# Designing a minibinder against sperm flagellar protein 1

An isoleucine at the start of a helix offers a greasy knob in a neighborhood full of charges. It belongs to our target, sperm flagellar protein 1 isoform X2 from the elegans subgroup, possibly just one domain of it.

Here is the target: MHTVSGKNLSIEEVEDVQKWLLQNSISTHRLRREFSDVLPLAEVLKRDYPRLIDLHNYPKKSSVQLKLANWETFNFKVLSKFNMTLSRDFMDQLANGVNGAAEVLLHEVIRLEKRQRVAEERNASLRQEQAWEENDEVKTVVVNKQPGQGHYY

And here is our starting 66-residue binder: SDSSESEESAEEIILIIIYLLQYLRNFKEDGDSEQYRRAYRLIMSRLRELAKRGGDEAVAEIRSQL

The predicted pose of the binder on its target:
Amino acid sequence: MHTVSGKNLSIEEVEDVQKWLLQNSISTHRLRREFSDVLPLAEVLKRDYPRLIDLHNYPKKSSVQLKLANWETFNFKVLSKFNMTLSRDFMDQLANGVNGAAEVLLHEVIRLEKRQRVAEERNASLRQEQAWEENDEVKTVVVNKQPGQGHYY
Amino acid sequence: SDSSESEESAEEIILIIIYLLQYLRNFKEDGDSEQYRRAYRLIMSRLRELAKRGGDEAVAEIRSQL
């Protein structure tokens, strides 16, 4: 379990966040104004995780308390699937729009996306290796009967 | 390769530098000398990249803020 609690970023990590924002067409102004609510982040992540993220769970909110509730829901339903959790204090910082909190969260999202890409590449390589070996092996048939039965990321 | 496939545009480099300048100011105000020096070096590196892309006016303007 990786708990995110609002650590200060190095300047190199800050630059990585800015590059990510540019890649996703998110201005610094939008970051400061909108990422106190979870919906903008959920919209970005929906592109890569369409079955995990249901945007109907995160209607736009205007109050800190309602934004905090959205963050708690996102933390439980989405981030927990990646073995990640946000502390209550950090979710409160996000919902209040505390300067720097959104950047810490985005740094953690960048790390998560990198880990998911590495895992996908490794699994693709393993499936290719298994396909070459399966002409002689029976025991993988049961395992691969429903490859989509697992979690979608 | 010569990095042409992964190069940021001059406009993108400017936006990166402006963002880093906010942190440079914060480190100065906080007295965090180590992070201030690291931020300053990174910004200077990005200014050199901007100059290579013909952004000399933007380089001069940004340097005046340092």
């Amino acid at each position: 379990m990786h708990t995110v609690s609002g650590k200060n970023l190095s300047i190199e990590e800050v630059e990585d966040v800015q590059k990510w924002l540019l890649q996703n067409s998110i201005s610094t102004h939008r970051l400061r104004r909108e990422f106190s609510d979870v919906l903008p982040l959920a919209e970005v992540l929906k592109r890569d995780y369409p079955r995990l993220i249901d945007l109907h769970n995160y209607p736009k909110k205007s109050s800190v308390q309602l934004k905090l509730a959205n963050w708690e829901t996102f933390n439980f339903k989405v981030l927990s699937k990646f073995n990640m959790t946000l502390s209550r204090d950090f979710m409160d910082q996000l919902a209040n729009g505390v300067n720097g909190a959104a950047e810490v969260l985005l740094h953690e999202v960048i790390r998560l996306e990198k880990r998911q890409r590495v895992a996908e590449e490794r699994n693709a390589s393993l499936r290719q290796e298994q396909a070459w070996e399966e002409n002689d092996e029976v025991k993988t048939v049961v395992v691969n009967k429903q490859p989509g039965q697992g979690h979608y990321y | 390769s010569d990095s042409s496939e992964s190069e940021e545009s001059a406009e993108e480099i400017i936006l990166i530098i402006i963002y880093l300048l906010q942190y440079l100011r914060n480190f100065k105000e906080d007295g965090d000398s180590e992070q201030y020096r690291r931020a300053y070096r990174l910004i200077m590196s990005r200014l050199r990249e901007l100059a290579k892309r013909g952004g000399d006016e933007a380089v001069a303007e940004i340097r005046s803020q340092l």

That isoleucine is the target's I11, and its helix continues through E12, V14, E15, Q18, K19, L22 and Q23. Every structure and outcome we discuss is computed, with nothing measured. Each step edits the best design so far, the baseline.

## I16M and L20M

We begin on the binder's second helix, where I16 rests against the target's E15, K19 and L22, and L20 against I11 and E15. Think of the two methionines as a neutral edit for predicted binding. M16 trades target L22 for Q18, and M20 keeps only I11. Flexible hydrophobic replacements seem tolerated, but we keep the baseline.

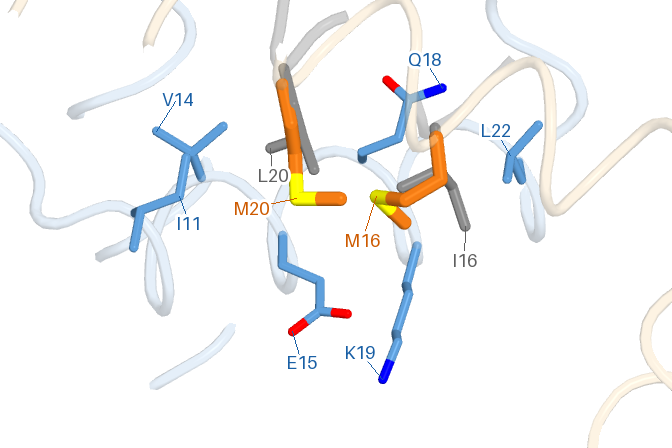
I16M and L20M near target I11, E15, K19 and L22, with old side chains gray, new ones orange and target residues blue. Dashes in these pictures mark polar contacts in a single prediction; the text follows the consensus of the predictions, so the two can differ.

## I16A and R38M

Now we trim I16 and replace R38, which reaches from the third helix to form a salt bridge with target E12. A note on this pair: predicted binding goes down sharply. No trustworthy pose emerges, so we cannot tell whether lost bulk or lost charge matters more.

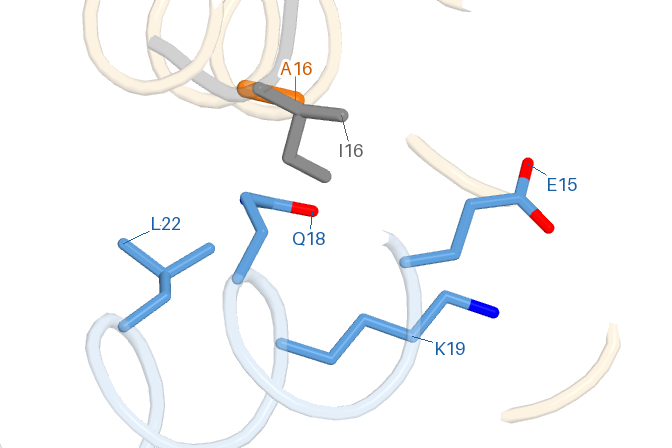
I16A with target E15, Q18, K19 and L22.

## I16L and R46W

Alongside I16 we edit R46, which pairs with target E15 but sits near the positive K19. Per the model, these edits probably boost affinity. L16 leans on target Q18, while W46 hydrogen-bonds to E15 and lies against K19. Tryptophan plausibly keeps a polar link while removing repulsion, though leucine may share the credit. Both enter the baseline.

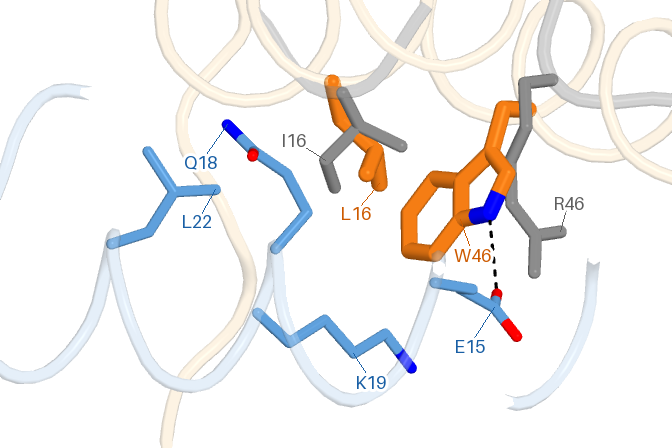
I16L and R46W with target E15, Q18, K19 and L22.

## E8F

The binder's loop residue E8, originally salt-bridged to target K19, now only grazes it. Applied to the baseline, E8F favors predicted binding. The ring settles against target K19, L22 and Q23, probably because even the polar members of that trio have carbon-rich stems to cover. We carry F8 forward.

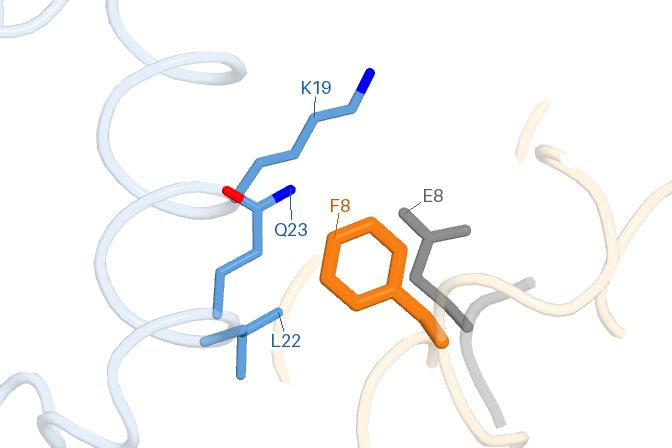
E8F with target K19, L22 and Q23.

## F8L and R38F

Next we swap that ring for leucine and put phenylalanine in place of R38, the partner of target E12. Think of this as a large downgrade to predicted binding. L8 misses target L22, and F38 merely brushes I11, with the salt bridge gone. Either loss could be responsible.

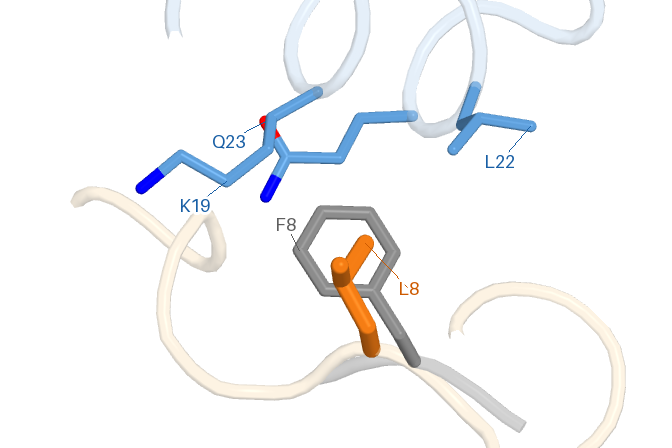
F8L with target K19, L22 and Q23.

## A10V and Y19Q

On the second helix, A10 has no steady partner, while Y19 touches target V14, Q18 and T28 and hydrogen-bonds to E103. A note on these edits: predicted binding goes up. V10 stays off the target, and Q19 keeps just Q18 and T28. The contacts don't explain the gain, but both edits join the baseline.

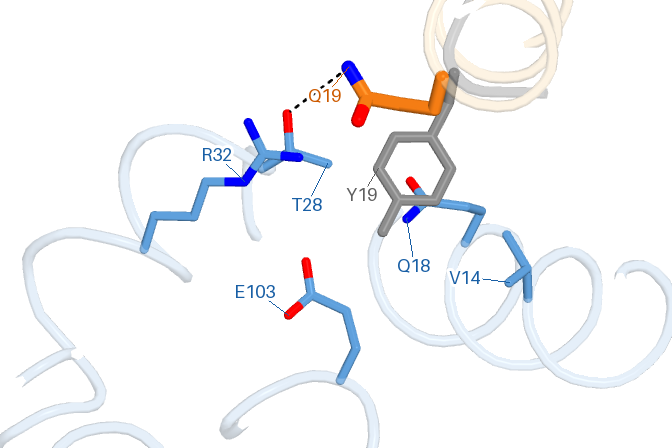
Y19Q with target V14, Q18, T28 and E103.

## I18T and W46R

Here we change the binder's I18, which makes no lasting target contact, and W46, which meets target E15 and K19. Per the model, the pair probably lowers affinity a great deal. R46 regains its salt bridge to E15 but leaves K19 uncovered. That fits a preference for an aromatic here, although T18, also off the target, might weaken the binder's own helix.

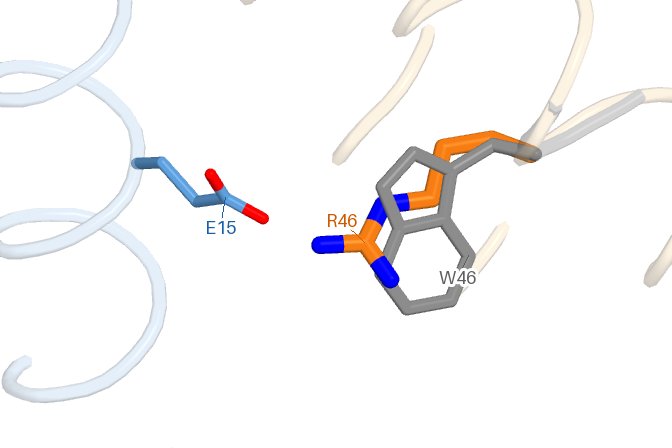
W46R with target E15, the old binder laid onto the new pose.

## Q19S and A39L

The binder's Q19 lies against target Q18 and T28, and its A39 against I11. Applied to the baseline, serine and leucine at these positions strongly disfavor predicted binding. S19 hydrogen-bonds to both partners and L39 still touches I11. However, binder L20 loses I11, and binder Q35 loses both S10 and its hydrogen bond to the I11 backbone. Perhaps leucine crowds that spot, though it is never tested alone.

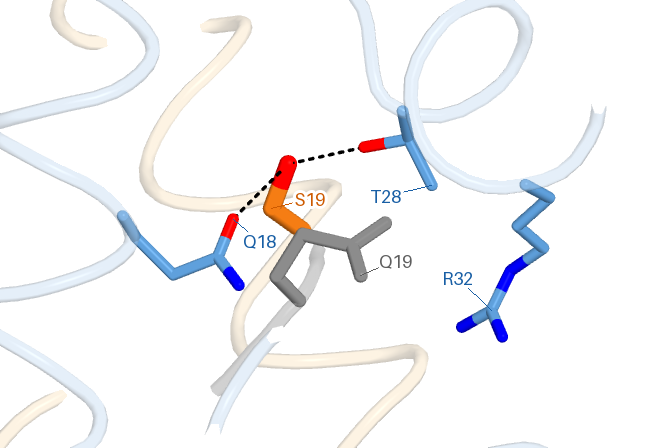
Q19S with target Q18, T28 and R32.

## E7Q and Y23I

E7, on the binder's first helix, skims target Q23, while binder Y23 rests on V14. Think of this pair as a downgrade to predicted binding. Q7 remains peripheral, and I23 touches both target I11 and V14. Contacts are gained, so they offer no clear explanation.

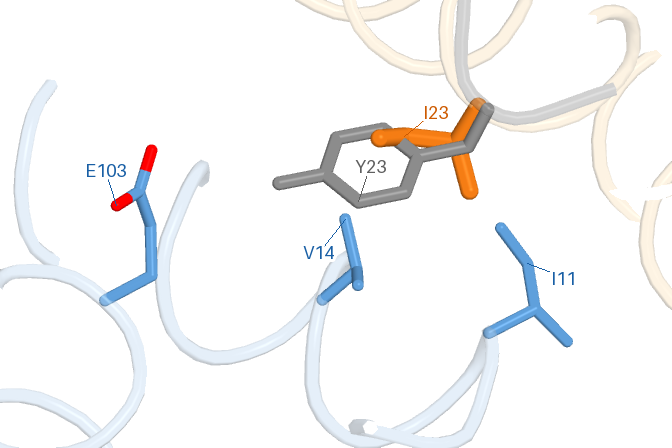
Y23I with target I11, V14 and E103.

## Y23I and Q35G

We pair that same tyrosine edit with a change to binder Q35, which touches target S10 and hydrogen-bonds to the I11 backbone. A note on this combination: predicted binding goes down steeply. G35 holds nothing, I23 shifts from target V14 to I11, and binder F27 loses I11. Glycine probably costs both an anchor and helix stability, but I23 may contribute.

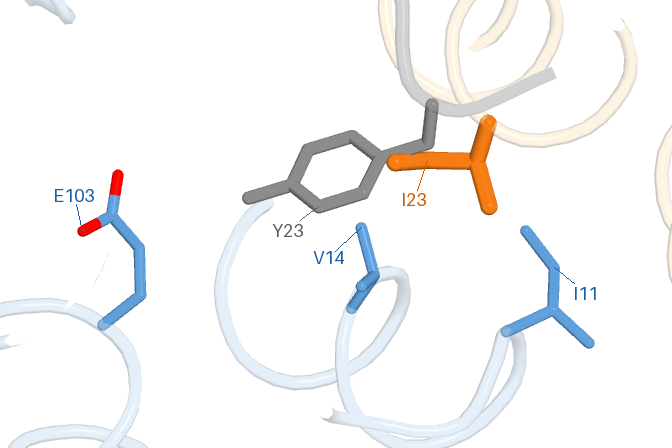
Y23I with target I11, V14 and E103.

## F27L

F27, on the binder's second helix, presses against target I11. Per the model, F27L probably lowers affinity substantially. Leucine makes no steady contact, and binder Q35 lets go of S10 and I11. A new hydrogen bond from binder Y23 to the target's L9 backbone does not compensate. The ring's reach seems to matter.

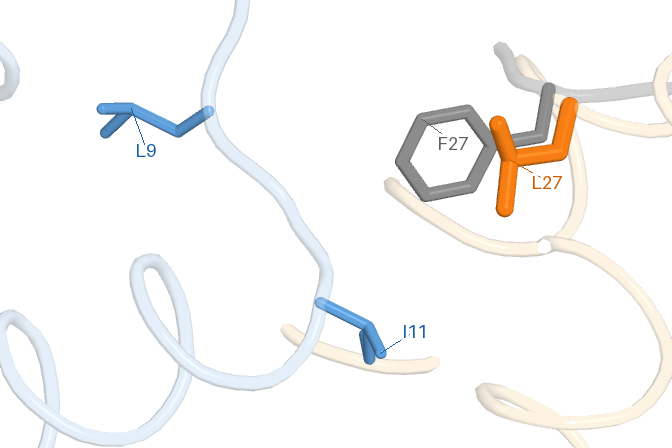
F27L with target L9 and I11.

## Q19D and Q22P

We return to binder Q19, against target Q18 and T28, and add Q22, which currently has no stable partner. Applied to the baseline, this pair heavily disfavors predicted binding. D19 scarcely reaches target T28 and R32, P22 makes no steady contact, and binder L20 loses I11. Proline may distort the helix, and aspartate may be too short.

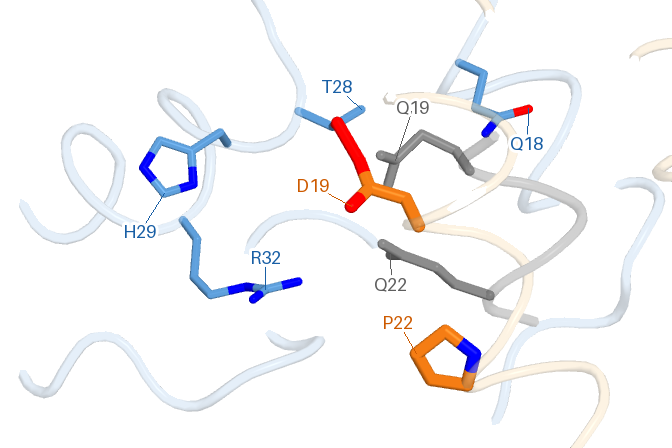
Q19D and Q22P with target Q18, T28, H29 and R32.

## F27Q

Now glutamine replaces the binder's ring against target I11. Think of F27Q as a major downgrade to predicted binding. Q27 finds no lasting contact, and binder Q35 again loses its backbone hydrogen bond. As with leucine, the ring apparently supports its neighbor's grip as well as its own.

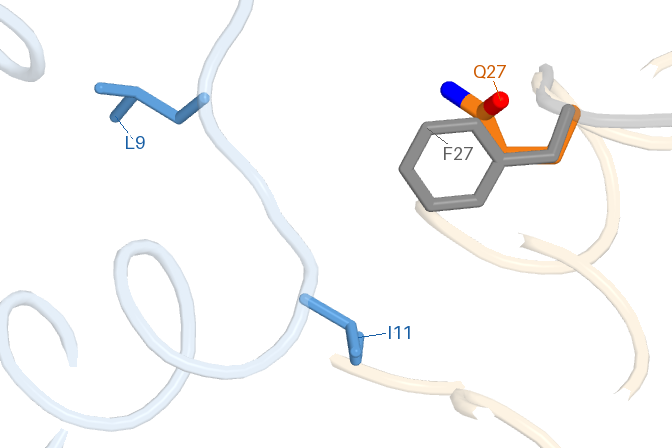
F27Q with target L9 and I11.

## E12Q and Q22K

The binder's own E12 lies against target L22, while its Q22 is unengaged. A note on these edits: predicted binding stays put. Q12 keeps that contact and K22 gains none, suggesting that charge matters little at either position. The baseline stands.

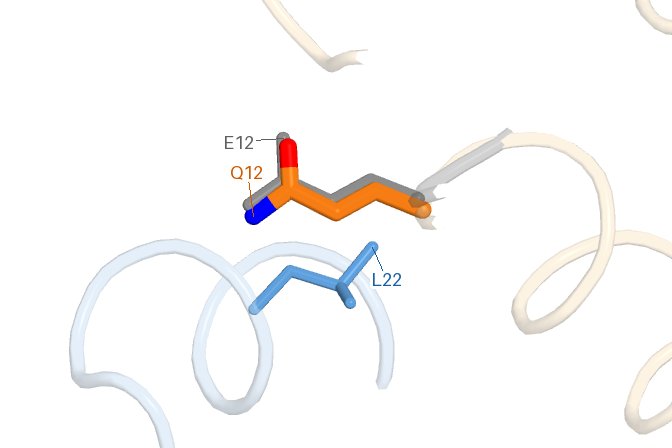
Binder E12Q with target L22.

## E7F and W46Y

Binder E7 hardly meets target Q23, whereas W46 engages E15 and K19. Per the model, these edits probably leave affinity about the same. F7 has no steady partner, and Y46 lies against E15 while hydrogen-bonding to both E15 and K19. Another polar aromatic seems able to serve, though we retain tryptophan.

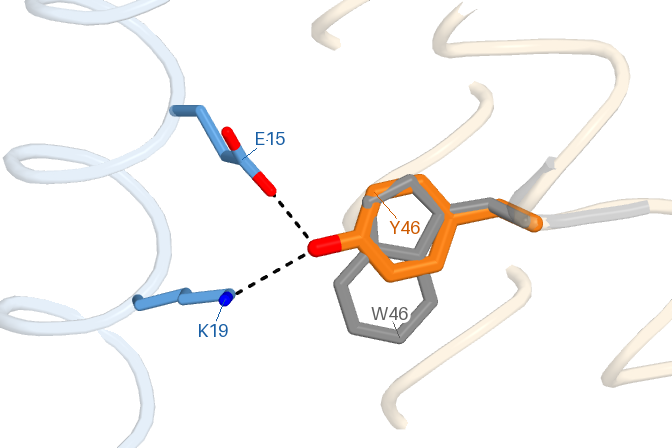
W46Y with target E15 and K19.

## F27L and R38W

Here we replace both F27, against target I11, and R38, paired with target E12. Applied to the baseline, this greatly disfavors predicted binding. The pose is too uncertain to read, and since F27L is costly alone, we cannot assign a share to R38W.

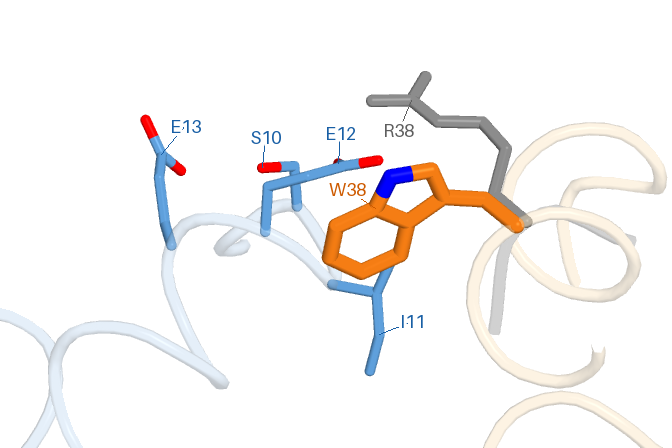
R38W with target S10, I11, E12 and E13, the variant laid onto the earlier design's pose.

## What this target wants

Our best design carries E8F, A10V, I16L, Y19Q and R46W. It has a confidently modelled interface and is predicted to bind far better than the start.

Its sequence is: SDSSESEFSVEEIILLIIQLLQYLRNFKEDGDSEQYRRAYRLIMSWLRELAKRGGDEAVAEIRSQL

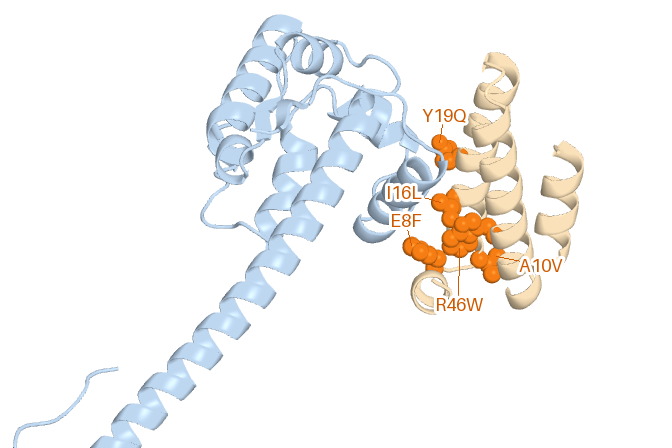
The final complex, target pale blue and binder pale orange, with side chains that differ from the start as orange spheres.

The predictions favor surrounding target I11 with the binder's F27, L20, L42 and small A39, while Q35 hydrogen-bonds to its backbone. Farther along, they favor phenylalanine at binder position 8, covering target K19, L22 and Q23, and tryptophan or tyrosine at 46, facing E15 and K19. Those two phenylalanines have the cleanest evidence, because both positions are edited alone.

More tentatively, they favor R38 opposite target E12, Y23 against V14, a sizeable hydrophobic residue at 16, and glutamine at 19 against Q18 and T28. They argue against losing the ring at 27 and, from paired edits, against an uncharged 38, arginine at 46, bulk at 39, short side chains at 19, and proline or glycine within these helices.